# Reading a Binder Interface on the Arginine Repressor, Design by Design

The target is the arginine repressor from Actinomycetota, a DNA-binding protein that controls genes of arginine metabolism; the chain used here may be only one domain of it. The binder is a minibinder of 84 residues. Every structure and every outcome below comes from a structure prediction model; no binding has been measured in an assay.

Target: MAGTTMSHGVPHTKAARQALVRQLIEANSVESQTQLAAMLETEGLHATQATLSRDLVEIGAIKVRNADGRLTYATQAILESIEDTGARLNRLCAELLHSAAGSANLTVLRTPEGAAQFLAMAIDSHDDPDLLGTVAGDDTILVIAADPLGGERLASKFLDRASGLHS

Starting design: SRRDLRNQILNFVGQPFGEDREIFMLIDKSDIPFVRRLARRFGLKAQVEPDLEVVGNPDVVWVRIRHRRPGDSDADDDDDDDDQ

In the modelled complex, the binder's helix 1 lies against target helices. Its L10 reaches L96, A115 and F118, N11 reaches Q76, L79 and F118, and V13 reaches L92, E95 and L96. Just past the helix, Q15 touches L79. Strand 1 of the binder runs beside a target strand: F24 pairs with K63 through backbone hydrogen bonds, while E22 and D28 form salt bridges with R65 and R54. Binder L26 and V60 cover V57, and W62 lies over I62, K63 and Y73. At the edges, V55 meets Q33 and Q49, and R41 and F42 of helix 2 meet the target loop around P112 and E113. Each design below changes the running best, which at the outset is this starting design.

1. The mutations are E53L/V60M. E53, in a binder loop, only grazes S32 and Q33 of the target. V60, on strand 3, sits against V57. E53L/V60M renders the binder much less potent at binding the target, by the model's prediction, so the running best is unchanged. L53 finds no lasting contact, while M60 still reaches V57 and adds S53 and R54. More contact at position 60 therefore does not bring a better prediction. The contacts do not explain the size of the loss, and the pair cannot be separated.

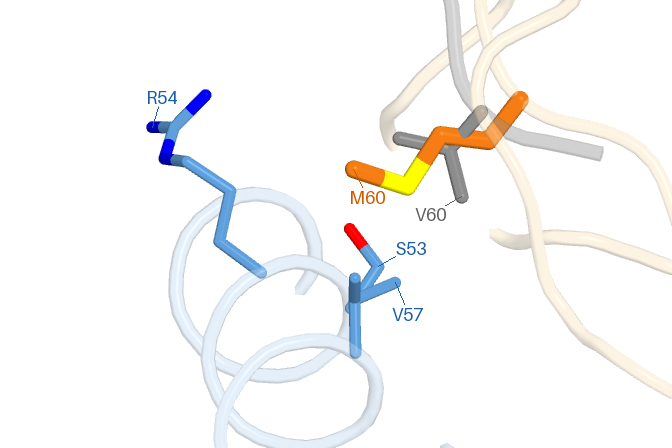
Close-up of V60M, with the old side chain in gray, the new one in orange and target residues S53, R54 and V57 in blue. The close-ups each come from a single predicted structure, whose polar contacts are dashed; only those that persist from model to model count as bonds in the text.

2. The mutations are L10W/L52F. L10, on helix 1, fits among L96, A115 and F118 of the target; L52, in a loop, touches L71. Given L10W/L52F, the model would expect binding that is essentially unaltered, and the running best stays as it was. W10 leaves L10's old partners for R88, L92, M121 and A122, and its backbone hydrogen-bonds to R88. F52 keeps L71. Both new side chains are still large and nonpolar, which may be why one set of greasy contacts can stand in for another.

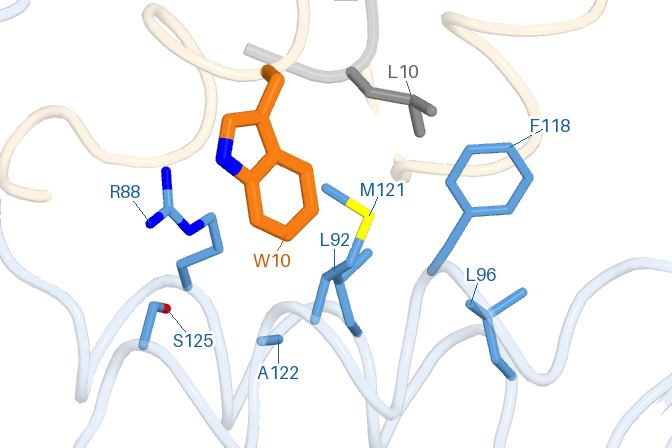
Close-up of L10W, with target residues R88, L92, L96, F118, M121, A122 and S125.

3. The mutations are N11A/V13L, both on helix 1. N11 hydrogen-bonds to Q76 of the target and rests on L79 and F118; V13 touches L92, E95 and L96. N11A/V13L, when placed in the running best, favorably shifts predicted binding to the target, and this design becomes the running best. A11 gives up the hydrogen bond yet still touches Q76, L79 and F118, and adds E80. L13 keeps only E95 of its listed partners. A plausible reading is that a small nonpolar residue suits the ground beside L79 and F118 better than a polar one, but the two mutations arrive together and the gain cannot be assigned to either.

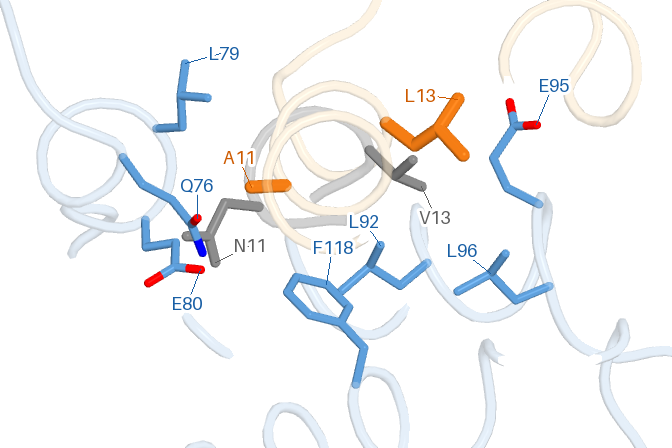
Close-up of N11A and V13L, with target residues Q76, L79, E80, L92, E95, L96 and F118.

4. The mutations are Q8N/F17V. In the running best, the side chain of Q8 on helix 1 hydrogen-bonds to the backbone of G60 in a target loop, and F17, in a binder loop, just brushes R91. Q8N/F17V renders the binder neither more nor less potent at binding the target, as predicted, and it is not carried forward. N8 makes the same hydrogen bond to G60, and V17 has the same slight touch on R91. Asparagine carries the same amide group as glutamine on a shorter chain, which probably accounts for the preserved contact.

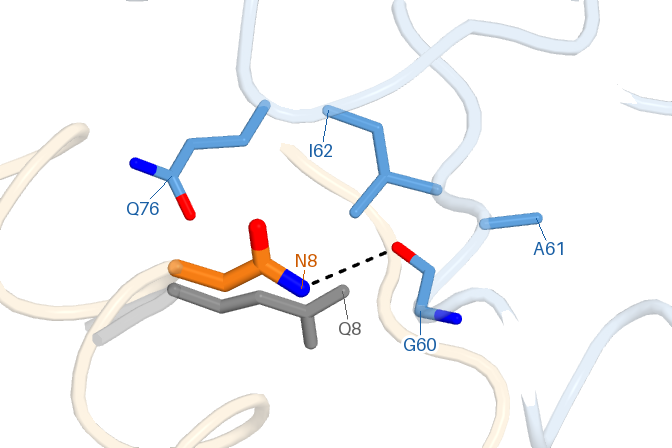
Close-up of Q8N, with target residues G60, A61, I62 and Q76.

5. The mutations are Q8R/L13E, both on helix 1. Q8 holds the backbone of G60, and L13 sits against E95. Given Q8R/L13E, the model would expect binding that is greatly diminished, and the running best is kept. R8 now hydrogen-bonds to the backbone of V57 and touches G60 and Q76, while E13 forms a salt bridge with R91. The binder also shifts on the target, and R6, N7 and L10 lose contacts with G114, F118 and L96. The new salt bridge evidently does not make up for the rest. A charge at position 13, in place of a nonpolar side chain, may be part of the trouble.

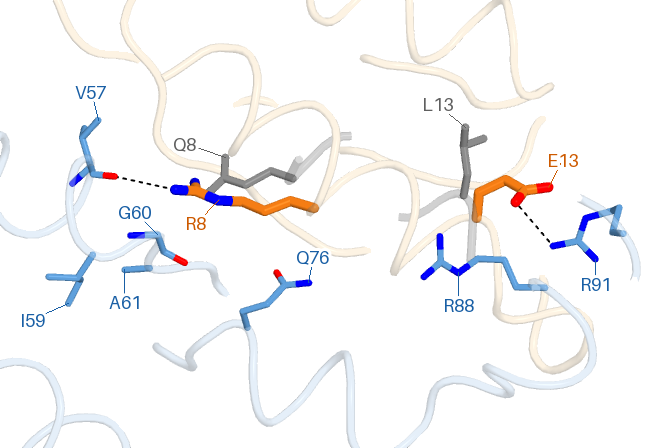
Close-up of Q8R and L13E, with target residues V57, I59, G60, A61, Q76, R88 and R91.

6. The mutations are F12L/Q15M. F12, on helix 1, scarcely meets L79. Q15, in the loop that follows, rests on L79, and its backbone hydrogen-bonds to R91. F12L/Q15M, when placed in the running best, leaves predicted binding to the target about where it was, so the design is set aside. M15 keeps both the L79 contact and the backbone hydrogen bond, while L12 has no lasting partner. Methionine is close to glutamine in size, which fits with the contact surviving. Nearby, A11 loses L79 and E80 while L13 gains L96.

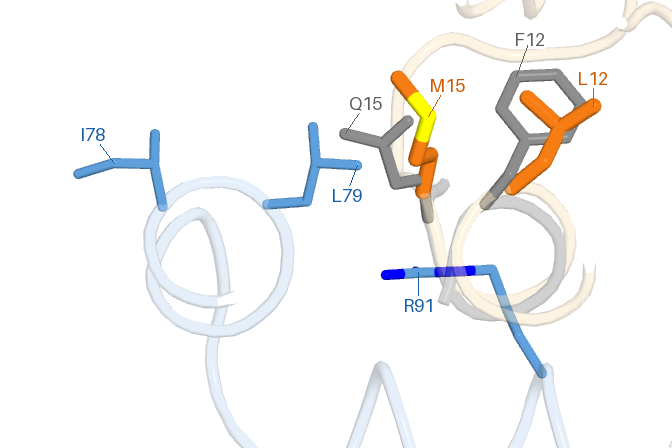
Close-up of Q15M and F12L, with target residues I78, L79 and R91.

7. The mutations are Q8R/Q15E/P16N/V55I. Q8 binds the backbone of G60, Q15 touches L79, P16 touches R91, and V55 rests on Q33 and Q49 with a backbone hydrogen bond to Q33. Q8R/Q15E/P16N/V55I renders the binder neither more nor less potent at binding the target, in the model's estimate, and the running best stands. R8 touches G60, E15 keeps L79 and adds a salt bridge with R88, N16 keeps R91, and I55 keeps every V55 contact. Isoleucine is only slightly larger than valine and equally nonpolar. Since Q8R is tolerated in this company, L13E becomes the likelier culprit in design 5, though this is not proof.

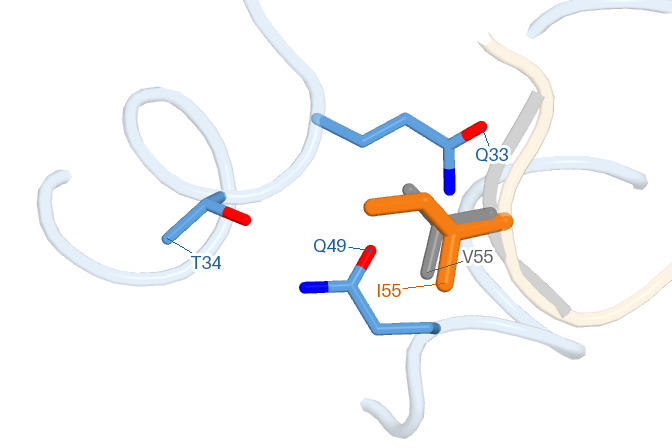
Close-up of V55I, with target residues Q33, T34 and Q49.

8. The mutations are N7Q/G14V, both on helix 1. N7 touches F118 of the target, and the backbone of G14 hydrogen-bonds to R91. Given N7Q/G14V, the model would expect binding that is diminished, and neither mutation is kept. Q7 still touches F118. V14 keeps the backbone hydrogen bond and gains L92. The losses appear next door, where A11 drops L79 and E80 and I23 drops L79. The added bulk of valine in place of glycine may disturb this close-fitting stretch, but N7Q cannot be excluded as a cause.

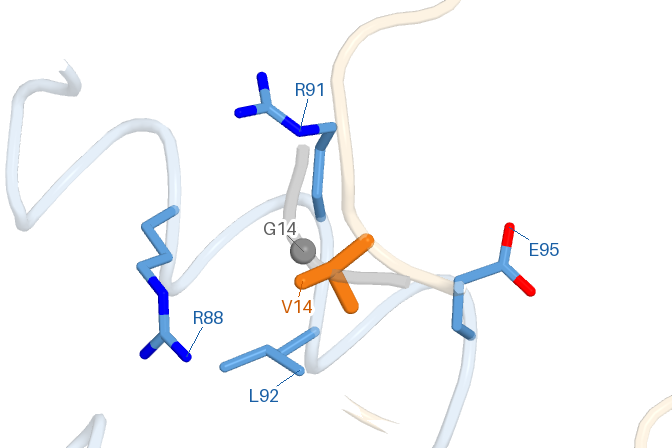
Close-up of G14V, with target residues R88, R91, L92 and E95.

9. The mutations are A11V/N57L. A11 touches Q76, L79, E80 and F118, while N57, in a binder loop, barely meets S53 and R54. A11V/N57L, when placed in the running best, unfavorably shifts predicted binding to the target, and the running best is retained. V11 keeps all its partners but E80, and L57 now rests on S53 and R54. At the same time, the salt bridge between the binder's D28 and the target's R54 disappears. Losing that pairing of opposite charges is one possible reason, though the two mutations are not tested apart.

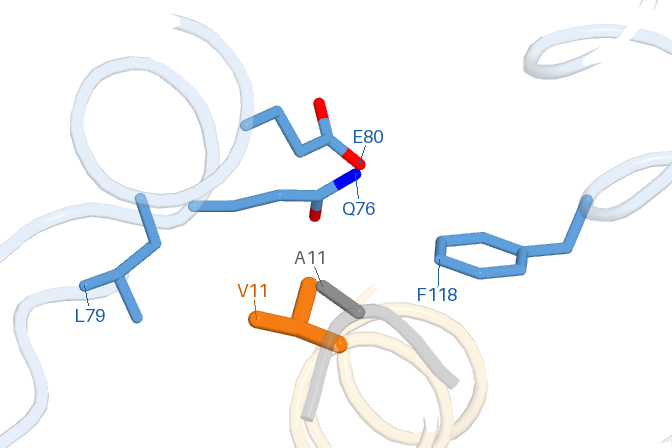
Close-up of A11V, with target residues Q76, L79, E80 and F118.

10. The mutations are A11L/F24N. A11 has the same four partners as before. F24, on strand 1, pairs with K63 backbone to backbone and covers K63 and L71. A11L/F24N renders the binder neither more nor less potent at binding the target, so far as the model predicts, and the running best remains. L11 keeps Q76, E80 and F118 but not L79. N24 holds the backbone pairing and adds a side-chain hydrogen bond to the backbone of K63, though it loses L71. That polar contact may offset the lost nonpolar one.

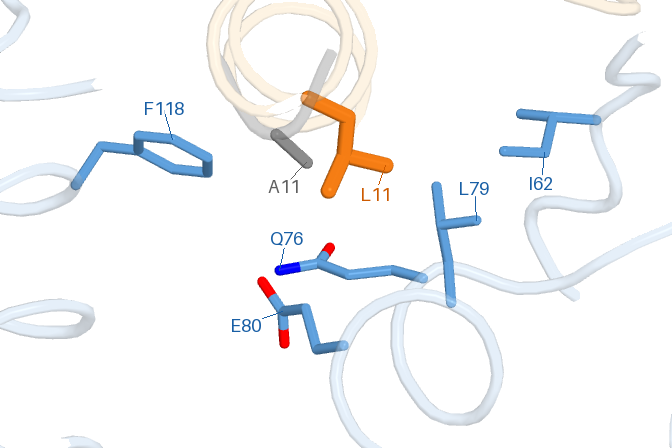
Close-up of A11L, with target residues I62, Q76, L79, E80 and F118.

11. The mutations are I23L/F24L/F42V/V55L. I23 rests on L79, F24 on K63 and L71, F42 on L96 and P112, and V55 on Q33 and Q49. Given I23L/F24L/F42V/V55L, the model would expect binding that is roughly unaltered, and the design is not adopted. L23 adds I62 to L79, L24 keeps all of F24's contacts, and L55 keeps its own while its backbone also bonds to S53. V42 moves to L92 and F118, with a backbone hydrogen bond to R91. All four swaps exchange one nonpolar side chain for another, which probably helps the interface absorb them.

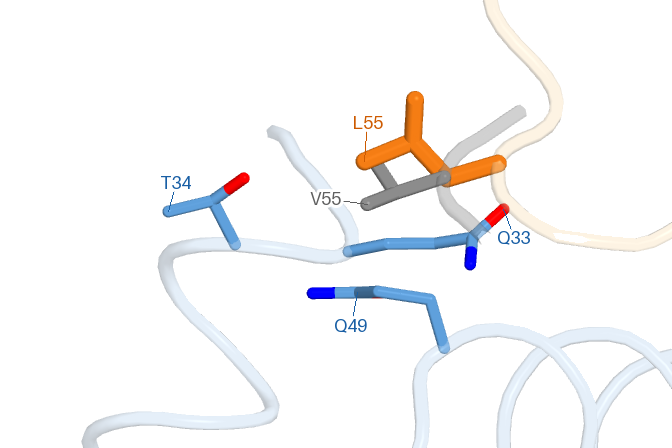
Close-up of V55L, with target residues Q33, T34 and Q49.

12. The mutations are F17I/I23L/F24V/F42R. F17 brushes R91, I23 rests on L79, F24 covers K63 and L71, and F42 lies against L96 and P112. F17I/I23L/F24V/F42R, when placed in the running best, shifts predicted binding to the target strongly in the unfavorable direction, and the running best is unchanged. I17 has no lasting contact, L23 trades L79 for I62, and V24 keeps K63 but not L71. R42 forms a salt bridge with E95 in place of its nonpolar contacts. Valine's smaller size may explain the loss of L71, but no single mutation can be blamed.

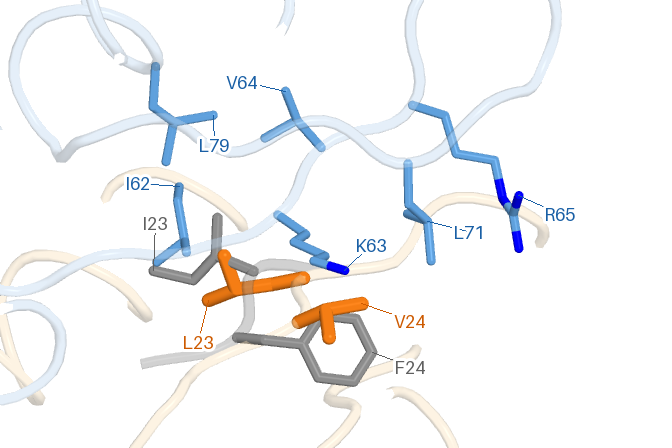
Close-up of F24V and I23L, with target residues I62, K63, V64, R65, L71 and L79.

13. The mutations are N7D/F42M/G56R/V60D. N7 touches F118, F42 touches L96 and P112, G56 merely skims Q49, A50 and S53, and V60 covers V57. N7D/F42M/G56R/V60D renders the binder far less potent at binding the target, by prediction, and nothing is carried forward. R56 gains a hydrogen bond to Q49, but D7 loses F118, M42 has no lasting contact, and D60 hardly meets V57. A charged aspartate is a poor match for nonpolar V57, a likely contributor among several.

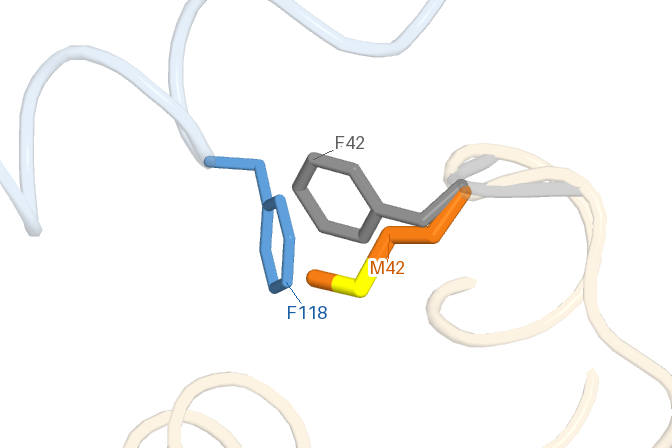
Close-up of F42M, with the old binder laid onto the new pose and target residue F118 drawn.

14. The mutations are A11R/F12K/Q15N/V54L. A11 touches Q76, L79, E80 and F118; F12 slightly meets L79; Q15 rests on L79 and bonds to R91 through its backbone; V54 lightly meets Q33 and S53. Given A11R/F12K/Q15N/V54L, the model would expect binding that is diminished, and the running best holds. R11 forms salt bridges with E80 and E83 but sits close to R88, a like charge. K12 touches Q76, and N15 and L54 have no lasting contacts. The binder shifts, and L10 loses L96. The repulsion between R11 and R88 may contribute, as may the loss of L79.

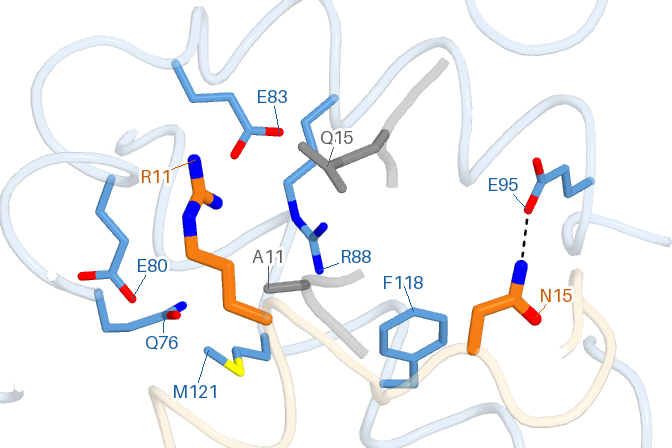
Close-up of A11R and Q15N, with target residues Q76, E80, E83, R88, E95, F118 and M121.

15. The mutations are Q8N/Q15L/F42Y/L44V. Q8 holds the backbone of G60, Q15 rests on L79 with a backbone bond to R91, F42 touches L96 and P112, and L44, in a loop, has no lasting target contact. Q8N/Q15L/F42Y/L44V, when placed in the running best, favorably shifts predicted binding to the target, and all four mutations join the running best. N8 keeps G60 and adds I62. L15 keeps L79 without the backbone bond. Y42 touches P112 and A115, and its side chain hydrogen-bonds to the backbone of E113. V44 remains without contact. Tyrosine's hydroxyl, which phenylalanine lacks, plausibly helps, but the credit is shared.

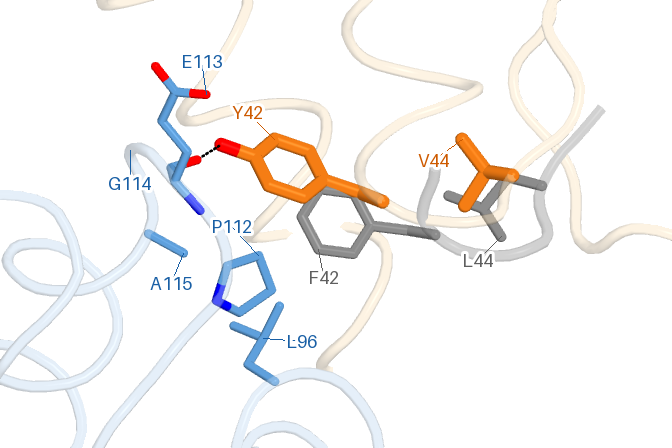
Close-up of F42Y and L44V, with target residues L96, P112, E113, G114 and A115.

16. The mutations are R41Q/V55L. In the running best, R41 on helix 2 forms a salt bridge with E113, and V55 keeps its contacts with Q33 and Q49. R41Q/V55L renders the binder neither more nor less potent at binding the target, according to the prediction, and the running best stays put. Q41 exchanges the salt bridge for a side-chain hydrogen bond to the backbone of E113, and L55 repeats V55's contacts. One polar contact seems able to replace another here.

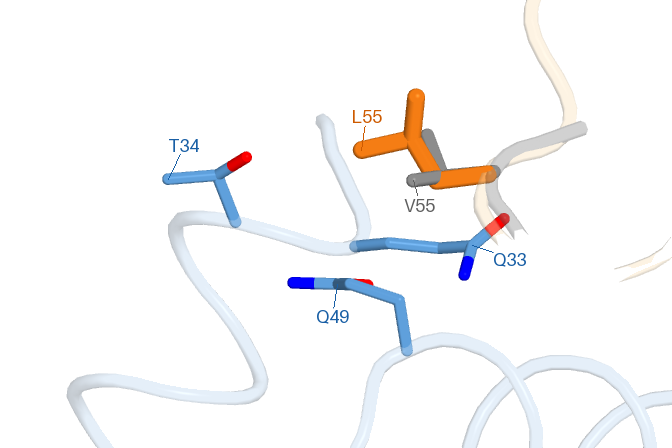
Close-up of V55L, with target residues Q33, T34 and Q49.

17. The mutations are L15D/P16M/F24L/L26M. L15 rests on L79, P16 on I82 and E83, F24 on K63 and L71, and L26 on L56 and V57. Given L15D/P16M/F24L/L26M, the model would expect binding that is greatly diminished, and the running best is not replaced. D15 leaves L79 for I82 and lies near E83, a like charge. M16 has no lasting contact, L24 keeps L71 and the backbone pairing, and M26 keeps L56 and V57 while adding A61. The binder shifts as well. The negative charge beside E83 is a likely part of the problem.

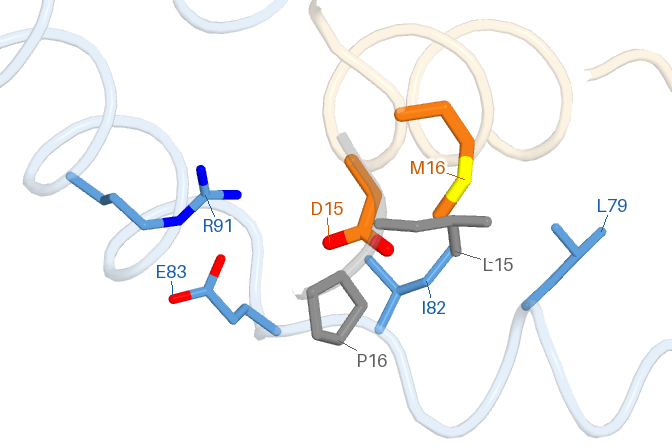
Close-up of L15D and P16M, with target residues L79, I82, E83 and R91.

The best design overall is therefore the one from paragraph 15. It differs from the starting design by Q8N, N11A, V13L, Q15L, F42Y and L44V, and it is predicted to bind better than that start.

Final design: SRRDLRNNILAFLGLPFGEDREIFMLIDKSDIPFVRRLARRYGVKAQVEPDLEVVGNPDVVWVRIRHRRPGDSDADDDDDDDDQ

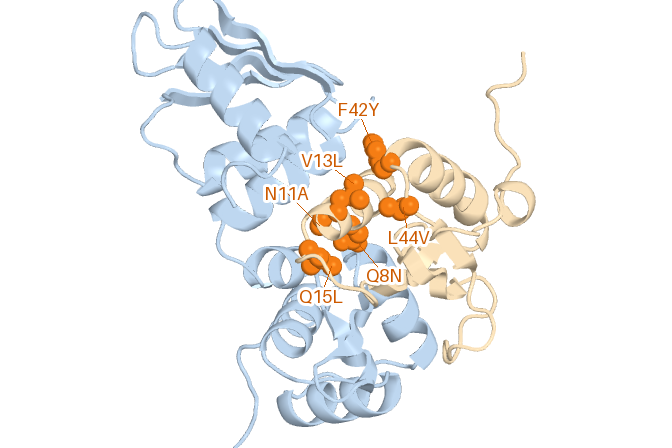
The whole final complex, with the target in pale blue, the binder in pale orange and the side chains that differ from the start as orange spheres.

What does this target want from a binder? The predictions favor a largely nonpolar face on helix 1. L10 meets L96, A115 and F118, and A11 meets L79 and F118. Position 11 accepts leucine in one combination, while the designs with valine or arginine there fare worse alongside other changes. Position 13 looks better nonpolar than acidic.

Position 15 gives the most consistent lesson. Leucine, methionine, glutamine and even glutamate all keep L79 in designs that hold or gain, whereas asparagine and aspartate lose it in designs that fall. A side chain long enough to reach L79 is favored.

On strand 1, the backbone pairing of residue 24 with K63 survives every substitution, so the side chain there has some freedom. The salt bridges of E22 with R65 and D28 with R54 are worth keeping, though neither residue is mutated. V60 against V57 is best left alone, since both designs that change it fall far. V55 is more forgiving: isoleucine and leucine serve as well.

At the edge, position 42 favors tyrosine, which joins nonpolar contact to a hydrogen bond with E113; the designs with arginine or methionine there drop sharply, and valine holds level. Position 41 needs only a polar partner for E113. What to avoid, on these predictions, is charge set against nonpolar ground or beside a like charge, and trust in a new salt bridge to pay for lost fit. Most of these mutations were tried in company, so each lesson is a lead to test singly, not a rule.